Client: The target is prophage pi2 protein 38, from Eubacteriales. The site is a set of strands with adjoining loops and a short helical stretch.

Target: MTQIELCNQLKTIGYPVAYHHFTTSPDPPYIVYIRTTDDNISSDYKVHGKFKNYQVELYTVKKDLEAERKIEEILNTIDPEYKTFEEYIQSEQMYQVVYQIKVIERR

Starting nanobody: EVQLVESGGGLVQPGGSLRLSCAASGGTSSTYDYGWFRQAPGKEREFVAAIFLKYGTTAYADSVKGRFTISADNSKNTAYLQMNSLKPEDTAVYYCAKAATPARYDWGQGTLVTVSS

Predicted starting complex, target first:
């Protein structure tokens, strides 16, 4: 799966999606995804191929289980062992749900 | 509100190195992510690097990956950008940023980096 394919799948949810950040502040809910630096482990001594790490972030005003379910359905097809973190950002009065995924890179 | 002060910019030859610093002060600090952005003359501000201390991850623009390294020292409320193998294309004003969300950033004043022979 490529970065473009990940972006396109996230966009099917219907919220604004950006890589890294938004230049113009959207109304929540919105999603960002970011490639992180826990880069490929050499496959010299492993069976599986190379992968890329992504951080997918959901921002909502209220705790929004439907929004989370939509993202999680996509992530389960990509990396069913994804990690999830949640925080309430008091200064912005929003929930942040962060997913950390590993995506098998296609050449 | 967080105040951010960048330093370490200057003139450097292609292939050289610089280390930028960003001192953060003021505001109510939860462990905000630090970011570096840059803006070349006549261009939009672009993402360079981010560190997500809460999650233990970093991110880089493809154009700087392998050459630049972001780090932070929470005890000093300071973030750093180590820039190696500098190219003329890296010439820009570099801005430190902290964000509560990816839609709202607090910005420093910027520090000029010029890569030229």
């Amino acid at each position: 799966m490529t970065q473009i394919e990940l972006c396109n799948q996230l966009k099917t949810i219907g919220y604004p999606v950006a890589y890294h950040h938004f230049t113009t502040s959207p109304d929540p809910p919105y999603i960002v995804y970011i490639r992180t630096t826990d880069d490929n482990i050499s496959s010299d001594y492993k069976v599986h191929g190379k992968f890329k790490n992504y951080q997918v972030e959901l921002y909502t005003v209220k705790k929004d289980l439907e929004a989370e379910r939509k993202i999680e359905e996509i992530l389960n097809t990509i990396d069913p062992e994804y990690k999830t973190f949640e925080e309430y950002i008091q200064s912005e009065q929003m929930y942040q749900v962060v997913y950390q995924i590993k995506v098998i890179e296609r050449r | 509100e967080v105040q951010l002060v960048e330093s370490g910019g200057g003139l450097v030859q292609p292939g050289g190195s610089l280390r930028l610093s960003c001192a953060a002060s003021g505001g109510t600090s939860s462990t905000y992510d630090y970011g570096w952005f840059r803006q070349a003359p006549g261009k939009e501000r672009e993402f360079v690097a981010a560190i997500f201390l809460k999650y233990g991850t970093t991110a880089y623009a493809d154009s700087v990956k392998g050459r630049f390294t972001i780090s932070a020292d929470n005890s000093k409320n300071t973030a750093y950008l180590q820039m190696n193998s500098l190219k003329p294309e890296d010439t820009a004003v570099y801005y430190c940023a902290k964000a509560a969300t990816p839609a709202r950033y607090d910005w420093g004043q910027g520090t000029l980096v010029t890569v030229s022979s």

Consultant: Structures and binding effects alike come from computation, not measurement. Numbering runs sequentially along each chain, without an antibody scheme.

Client: Is the nanobody mutant p.Pro102Tyr/p.Ala103Ser a better binder than the start?

Consultant: No, it's predicted to be poorer. In CDR3, Pro102 nestles against target His21, Tyr30, Val32 and Tyr59 and forms a backbone hydrogen bond with target Phe22, while Ala103 meets target Ser25 and Tyr30. The mutant cannot be placed reliably, so disruption of that fit is only an inference.

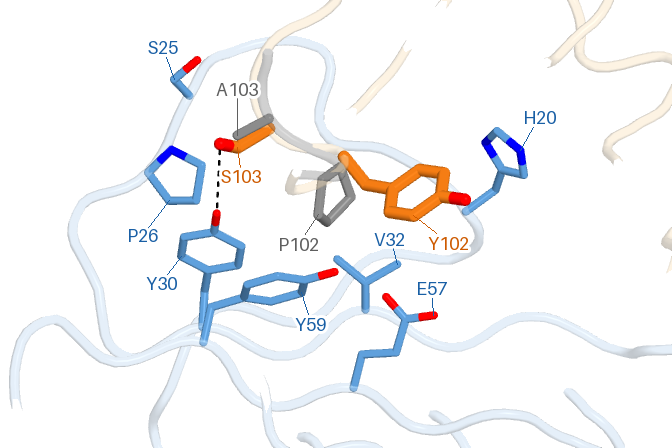
p.Pro102Tyr/p.Ala103Ser near target Ser25 and Tyr30, with old side chains gray, new ones orange and target residues blue. Throughout, dashed lines are the polar contacts of just the one model drawn; the text counts only contacts that most of the models share.

Client: If we make p.Ala59Leu/p.Ala100Tyr, do we lose affinity?

Consultant: Yes, predicted affinity falls sharply. Ala59 in CDR2 rests on target Ile34, and Ala100 in CDR3 on target Glu92. Either larger replacement might crowd the interface, but no dependable pose emerges.

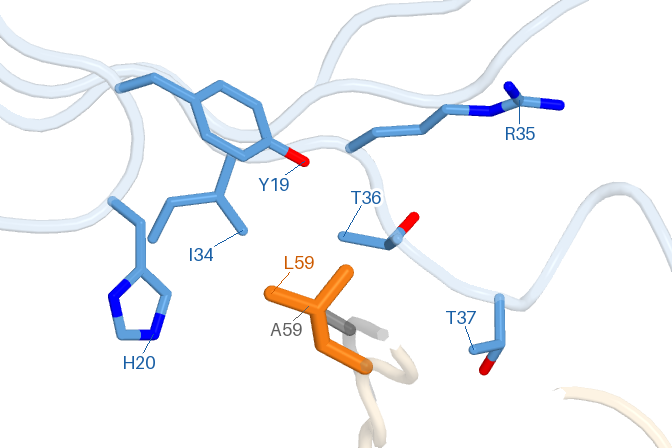
p.Ala59Leu near target Ile34 and Thr36.

Client: Is binding preserved in p.Ala50Thr?

Consultant: Preserved and improved, by prediction, making this the running best. Ala50 in CDR2 has no steady contact, whereas threonine just reaches target His20, perhaps offering its ring a small polar partner.

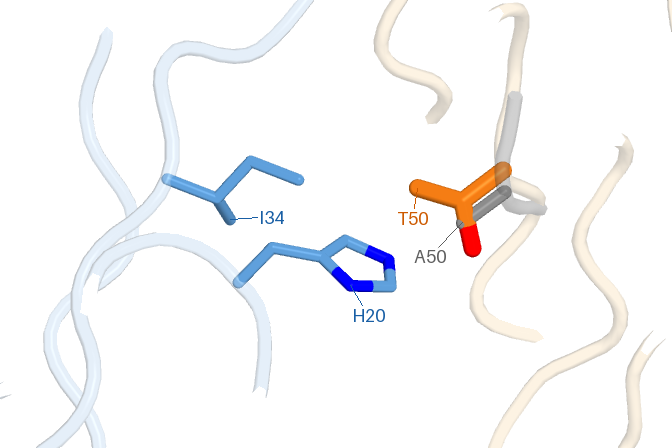
p.Ala50Thr near target His20 and Ile34.

Client: Is p.Tyr32Asp/p.Tyr105Pro worth pursuing?

Consultant: No, it's expected to bind worse. Position 32 in CDR1 has no steady contact either way. In CDR3, proline removes Tyr105's packing against target His21 and may distort the backbone, though neither mutation is isolated.

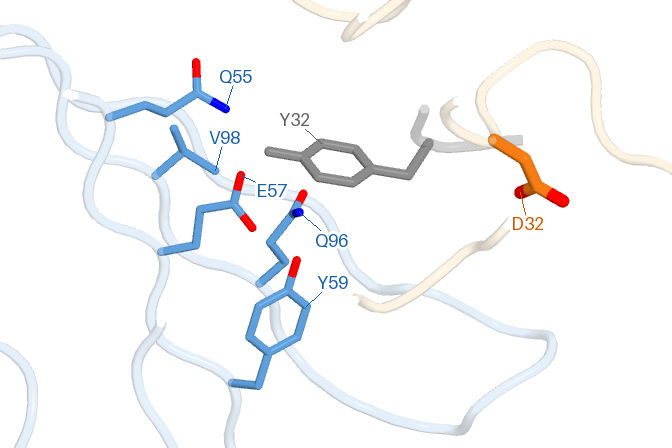
p.Tyr32Asp near target Glu57 and Gln96.

Client: Does p.Phe52Asp/p.Thr101Trp strengthen or weaken binding?

Consultant: It's predicted to weaken it greatly. Phe52 in CDR2 lies against target Ile34 and Gln55, and Thr101 in CDR3 against target Tyr59 and Glu92. Lost hydrophobic packing or excess bulk could be responsible, but the mutant's placement is uncertain.

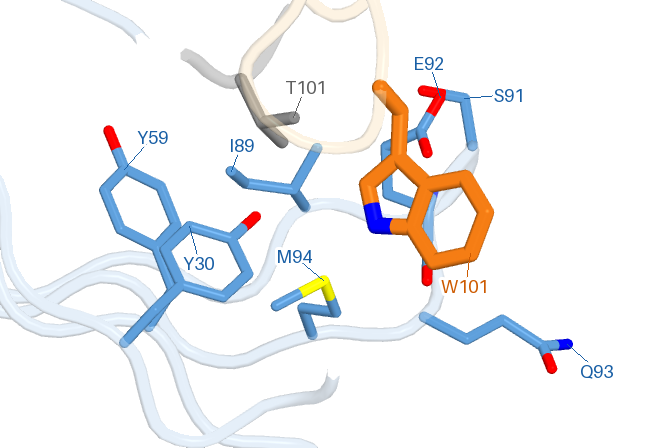
p.Thr101Trp laid onto the earlier design's pose, near target Tyr59 and Glu92.

Client: How does p.Phe52Tyr/p.Pro102Thr fare against the running best?

Consultant: It fares worse in the predictions. Binder Tyr52 keeps target Ile34 but loses Gln55. Of proline's partners, Thr102 retains only target Val32, suggesting that the rigid ring matters for both packing and backbone bonding.

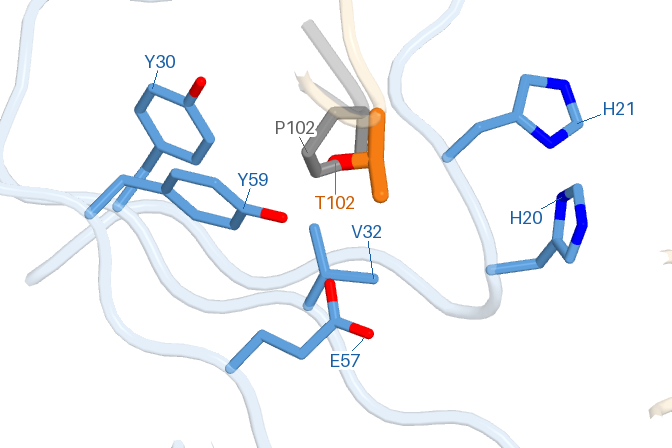
p.Pro102Thr near target Tyr30 and Val32.

Client: Is p.Tyr32Asn/p.Ala100Glu a better binder than the running best?

Consultant: No, they're predicted to be on par, so neither mutation is kept. Binder position 32 still lacks a steady partner. Glu100 leans on target Ile89, where alanine grazes Ile89, Ser91 and Glu92, apparently an even trade.

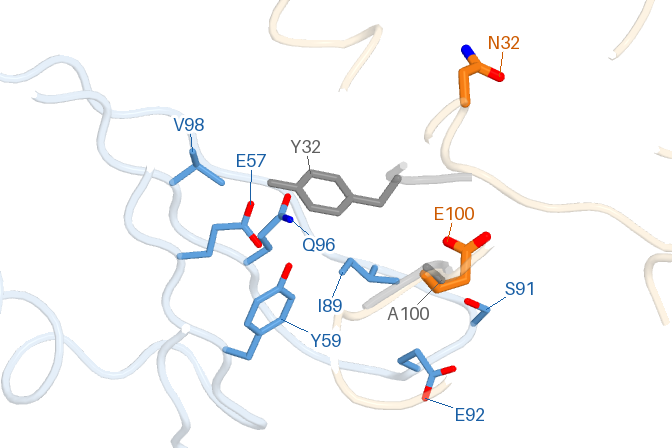
p.Tyr32Asn/p.Ala100Glu near target Glu57 and Ile89.

Client: If we make p.Ala59Arg, do we lose affinity?

Consultant: Yes, computed affinity drops steeply, with no trustworthy pose. Binder Ala59 only brushes target Ile34, Arg35 and Thr36. Arginine probably lacks room there and may also repel target Arg35.

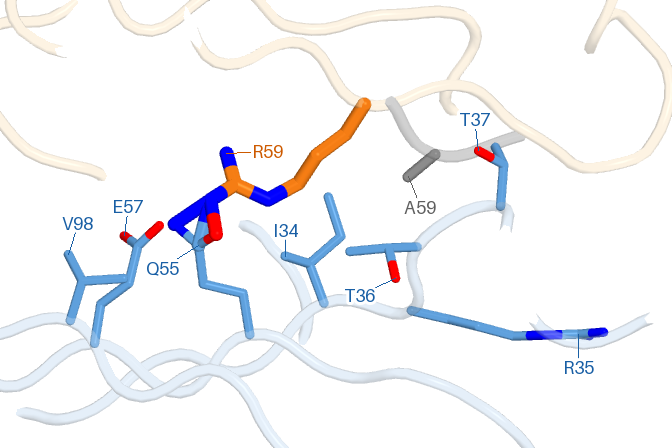
p.Ala59Arg near target Ile34 and Arg35.

Client: Is binding preserved in p.Phe52Arg/p.Lys54Ser?

Consultant: No, predicted binding is reduced. Binder Arg52 keeps target Ile34, forms a salt bridge with Glu57 and bonds to the His20 backbone; binder Thr57 and Thr101 also gain contacts. However, Ser54 in CDR2 replaces lysine's packing and salt bridge to target Glu87 with a hydrogen bond. That loss, or losing the aromatic ring, may outweigh the gains.

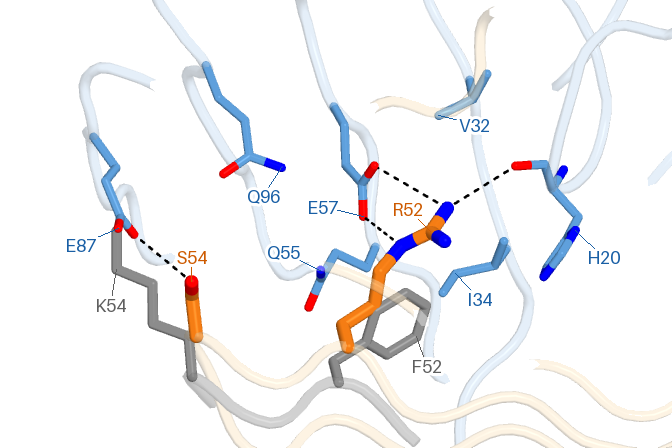
p.Phe52Arg/p.Lys54Ser near target Glu57 and Glu87.

Client: Is p.Pro102Lys/p.Tyr105Asp worth pursuing?

Consultant: No, it's modelled to bind far worse. Binder Lys102 forms a salt bridge with target Glu57 but keeps only His21 of proline's partners. Binder Asp105 leaves target His21 and skims Thr23. The nanobody shifts and its Thr101 loses target Tyr59, so charge pairing seems a poor substitute for fit.

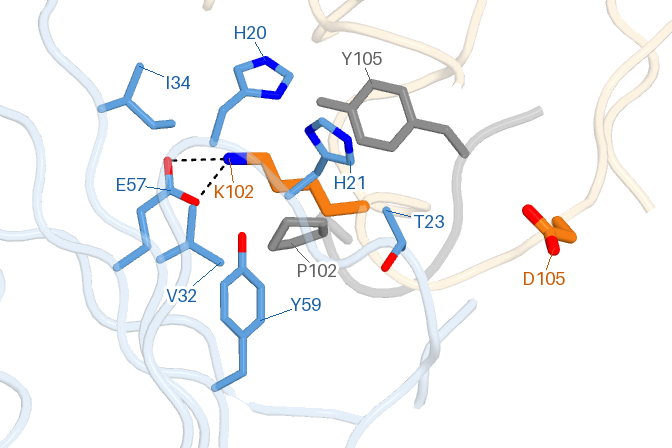
p.Pro102Lys/p.Tyr105Asp near target His21 and Glu57.

Client: Does p.Asp33Arg/p.Thr58Val strengthen or weaken binding?

Consultant: It's predicted to strengthen it, and both mutations join the running best. In CDR1, Asp33 has no steady partner, while arginine hydrogen-bonds to the target His20 backbone. In CDR2, Val58 gives up threonine's side-chain bond to target Thr37 but retains their backbone pairing and packs against Thr37 and Asp39. Binder Gly56 gains a backbone bond to target Asp39. Either mutation could supply the benefit.

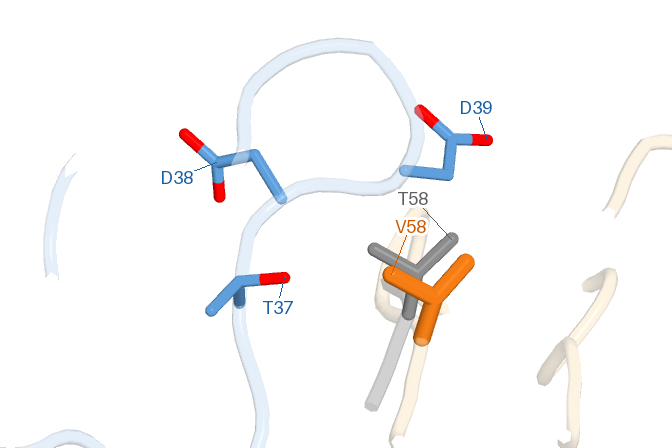
p.Thr58Val near target Thr37 and Asp39.

Client: How does p.Pro102Tyr fare alone?

Consultant: Far worse, by prediction. Tyrosine touches target His20, His21, Val32, Ile34 and Glu57, but abandons Tyr30, Tyr59 and the Phe22 backbone bond. Binder Phe37 and Ala103 gain contacts, while CDR2 loses some to target Ile34 and Asp39. The larger ring seems to unsettle the wider interface.

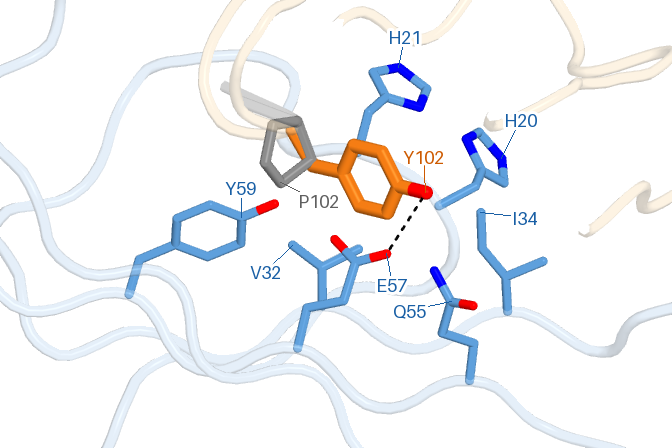
p.Pro102Tyr near target His21 and Val32.

Client: Is p.Tyr55Asn/p.Val58Lys a better binder than the running best?

Consultant: No, it's predicted to be poorer. Tyr55 in CDR2 covers target Phe85 and Val98 and hydrogen-bonds to Gln96; asparagine merely grazes target Gln55, Phe85 and Gln100. Binder Lys58 keeps backbone bonding to target Thr37 without valine's packing, and binder Gly56 and Thr57 lose hydrogen bonds. Reduced nonpolar contact is a plausible cause.

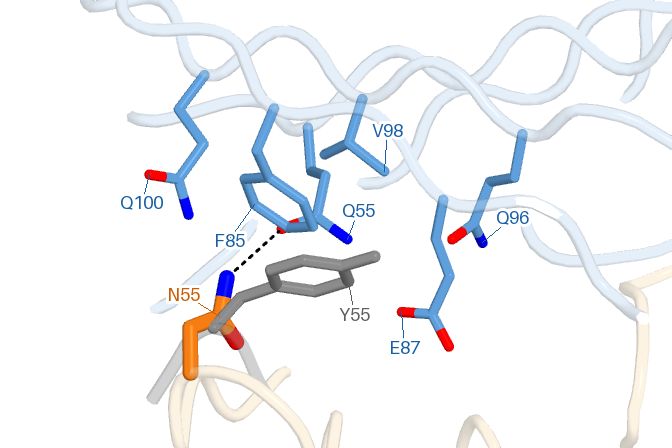
p.Tyr55Asn near target Phe85 and Val98.

Client: If we make p.Ala59Ile, do we lose affinity?

Consultant: Yes, predicted affinity falls a long way. Isoleucine makes fuller contact with target Ile34 and Thr36, but binder Gly56 and Val58 lose target Asp39, and binder Thr57 loses its bond to target Gln55. Added bulk probably props CDR2 away.

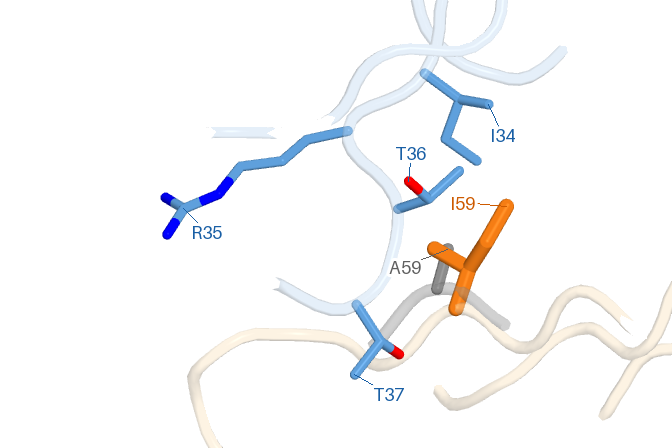
p.Ala59Ile near target Ile34 and Thr36.

Client: Is binding preserved in p.Val58Thr/p.Ala103Pro?

Consultant: No, modelled binding is greatly reduced. Binder Thr58 retains backbone pairing but loses valine's packing. Pro103 adds target Pro26 to alanine's contacts, yet binder Pro102 loses its bond to target Phe22, perhaps because consecutive prolines constrain the loop. Hydrogen bonds from binder Thr50 and Gly56 to target His20 and Asp39 also disappear.

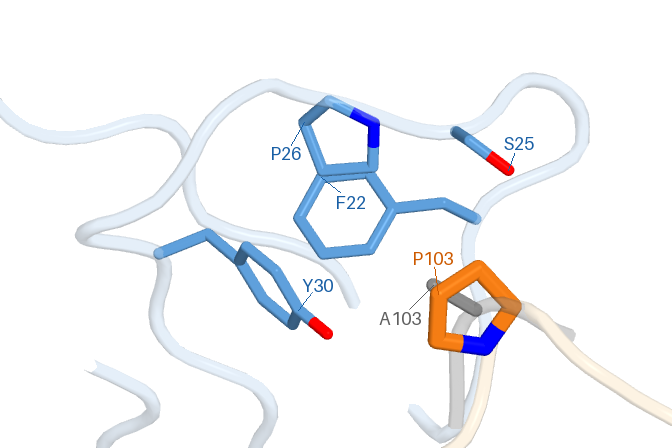
p.Ala103Pro near target Phe22 and Pro26.

Client: Is p.Tyr55Phe/p.Tyr105Phe worth pursuing?

Consultant: Yes, it's predicted to bind better, and both mutations are kept. Binder Phe55 loses the bond to target Gln96, stays on Phe85 and Val98, and adds Gln55. Binder Phe105 still meets target His21, while binder Val58 loses target Asp39. The hydroxyls seem dispensable, though the contacts don't clearly explain the gain.

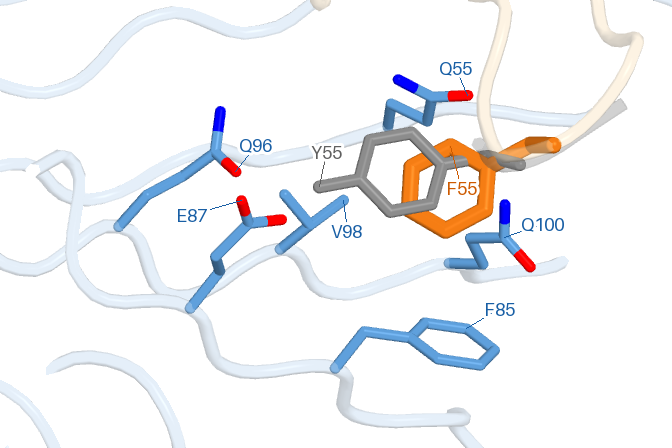
p.Tyr55Phe near target Phe85 and Val98.

Client: Which design is best overall?

Consultant: The one carrying p.Asp33Arg/p.Ala50Thr/p.Tyr55Phe/p.Thr58Val/p.Tyr105Phe. It is predicted to bind far better than the start, with a confidently modelled interface.

Its sequence: EVQLVESGGGLVQPGGSLRLSCAASGGTSSTYRYGWFRQAPGKEREFVATIFLKFGTVAYADSVKGRFTISADNSKNTAYLQMNSLKPEDTAVYYCAKAATPARFDWGQGTLVTVSS

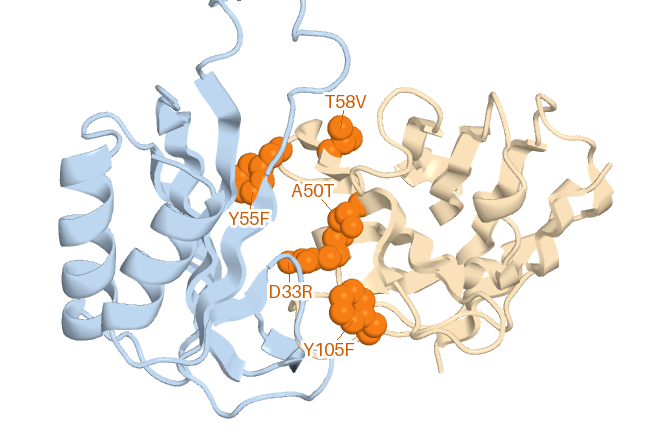
The final complex, with the target pale blue, the binder pale orange and mutated side chains as orange spheres.

Client: What does this target want from a binder?

Consultant: In CDR3, the predictions favor Pro102, packed among target His21, Tyr30, Val32 and Tyr59, flanked by the small Thr101 and Ala103, with an aromatic residue at 105 against target His21.

In CDR2, they favor Thr50 bonding to target His20, Phe52 on target Ile34, Lys54 paired with target Glu87, and Phe55 over target Phe85 and Val98. Binder Gly56 and Val58 pair with the target backbone at Asp39 and Thr37. In the final model, CDR1 contributes too, with Tyr32 and Arg33 both engaging target Glu57. Of the kept mutations, only p.Ala50Thr shows its benefit alone.

They argue against enlarging binder Ala59, replacing Pro102, or exchanging the aromatic rings at 52, 55 and 105 for nonaromatic residues, although those exchanges all come paired with other mutations. Above all, they favor additions that leave the existing packing and backbone hydrogen bonds largely intact.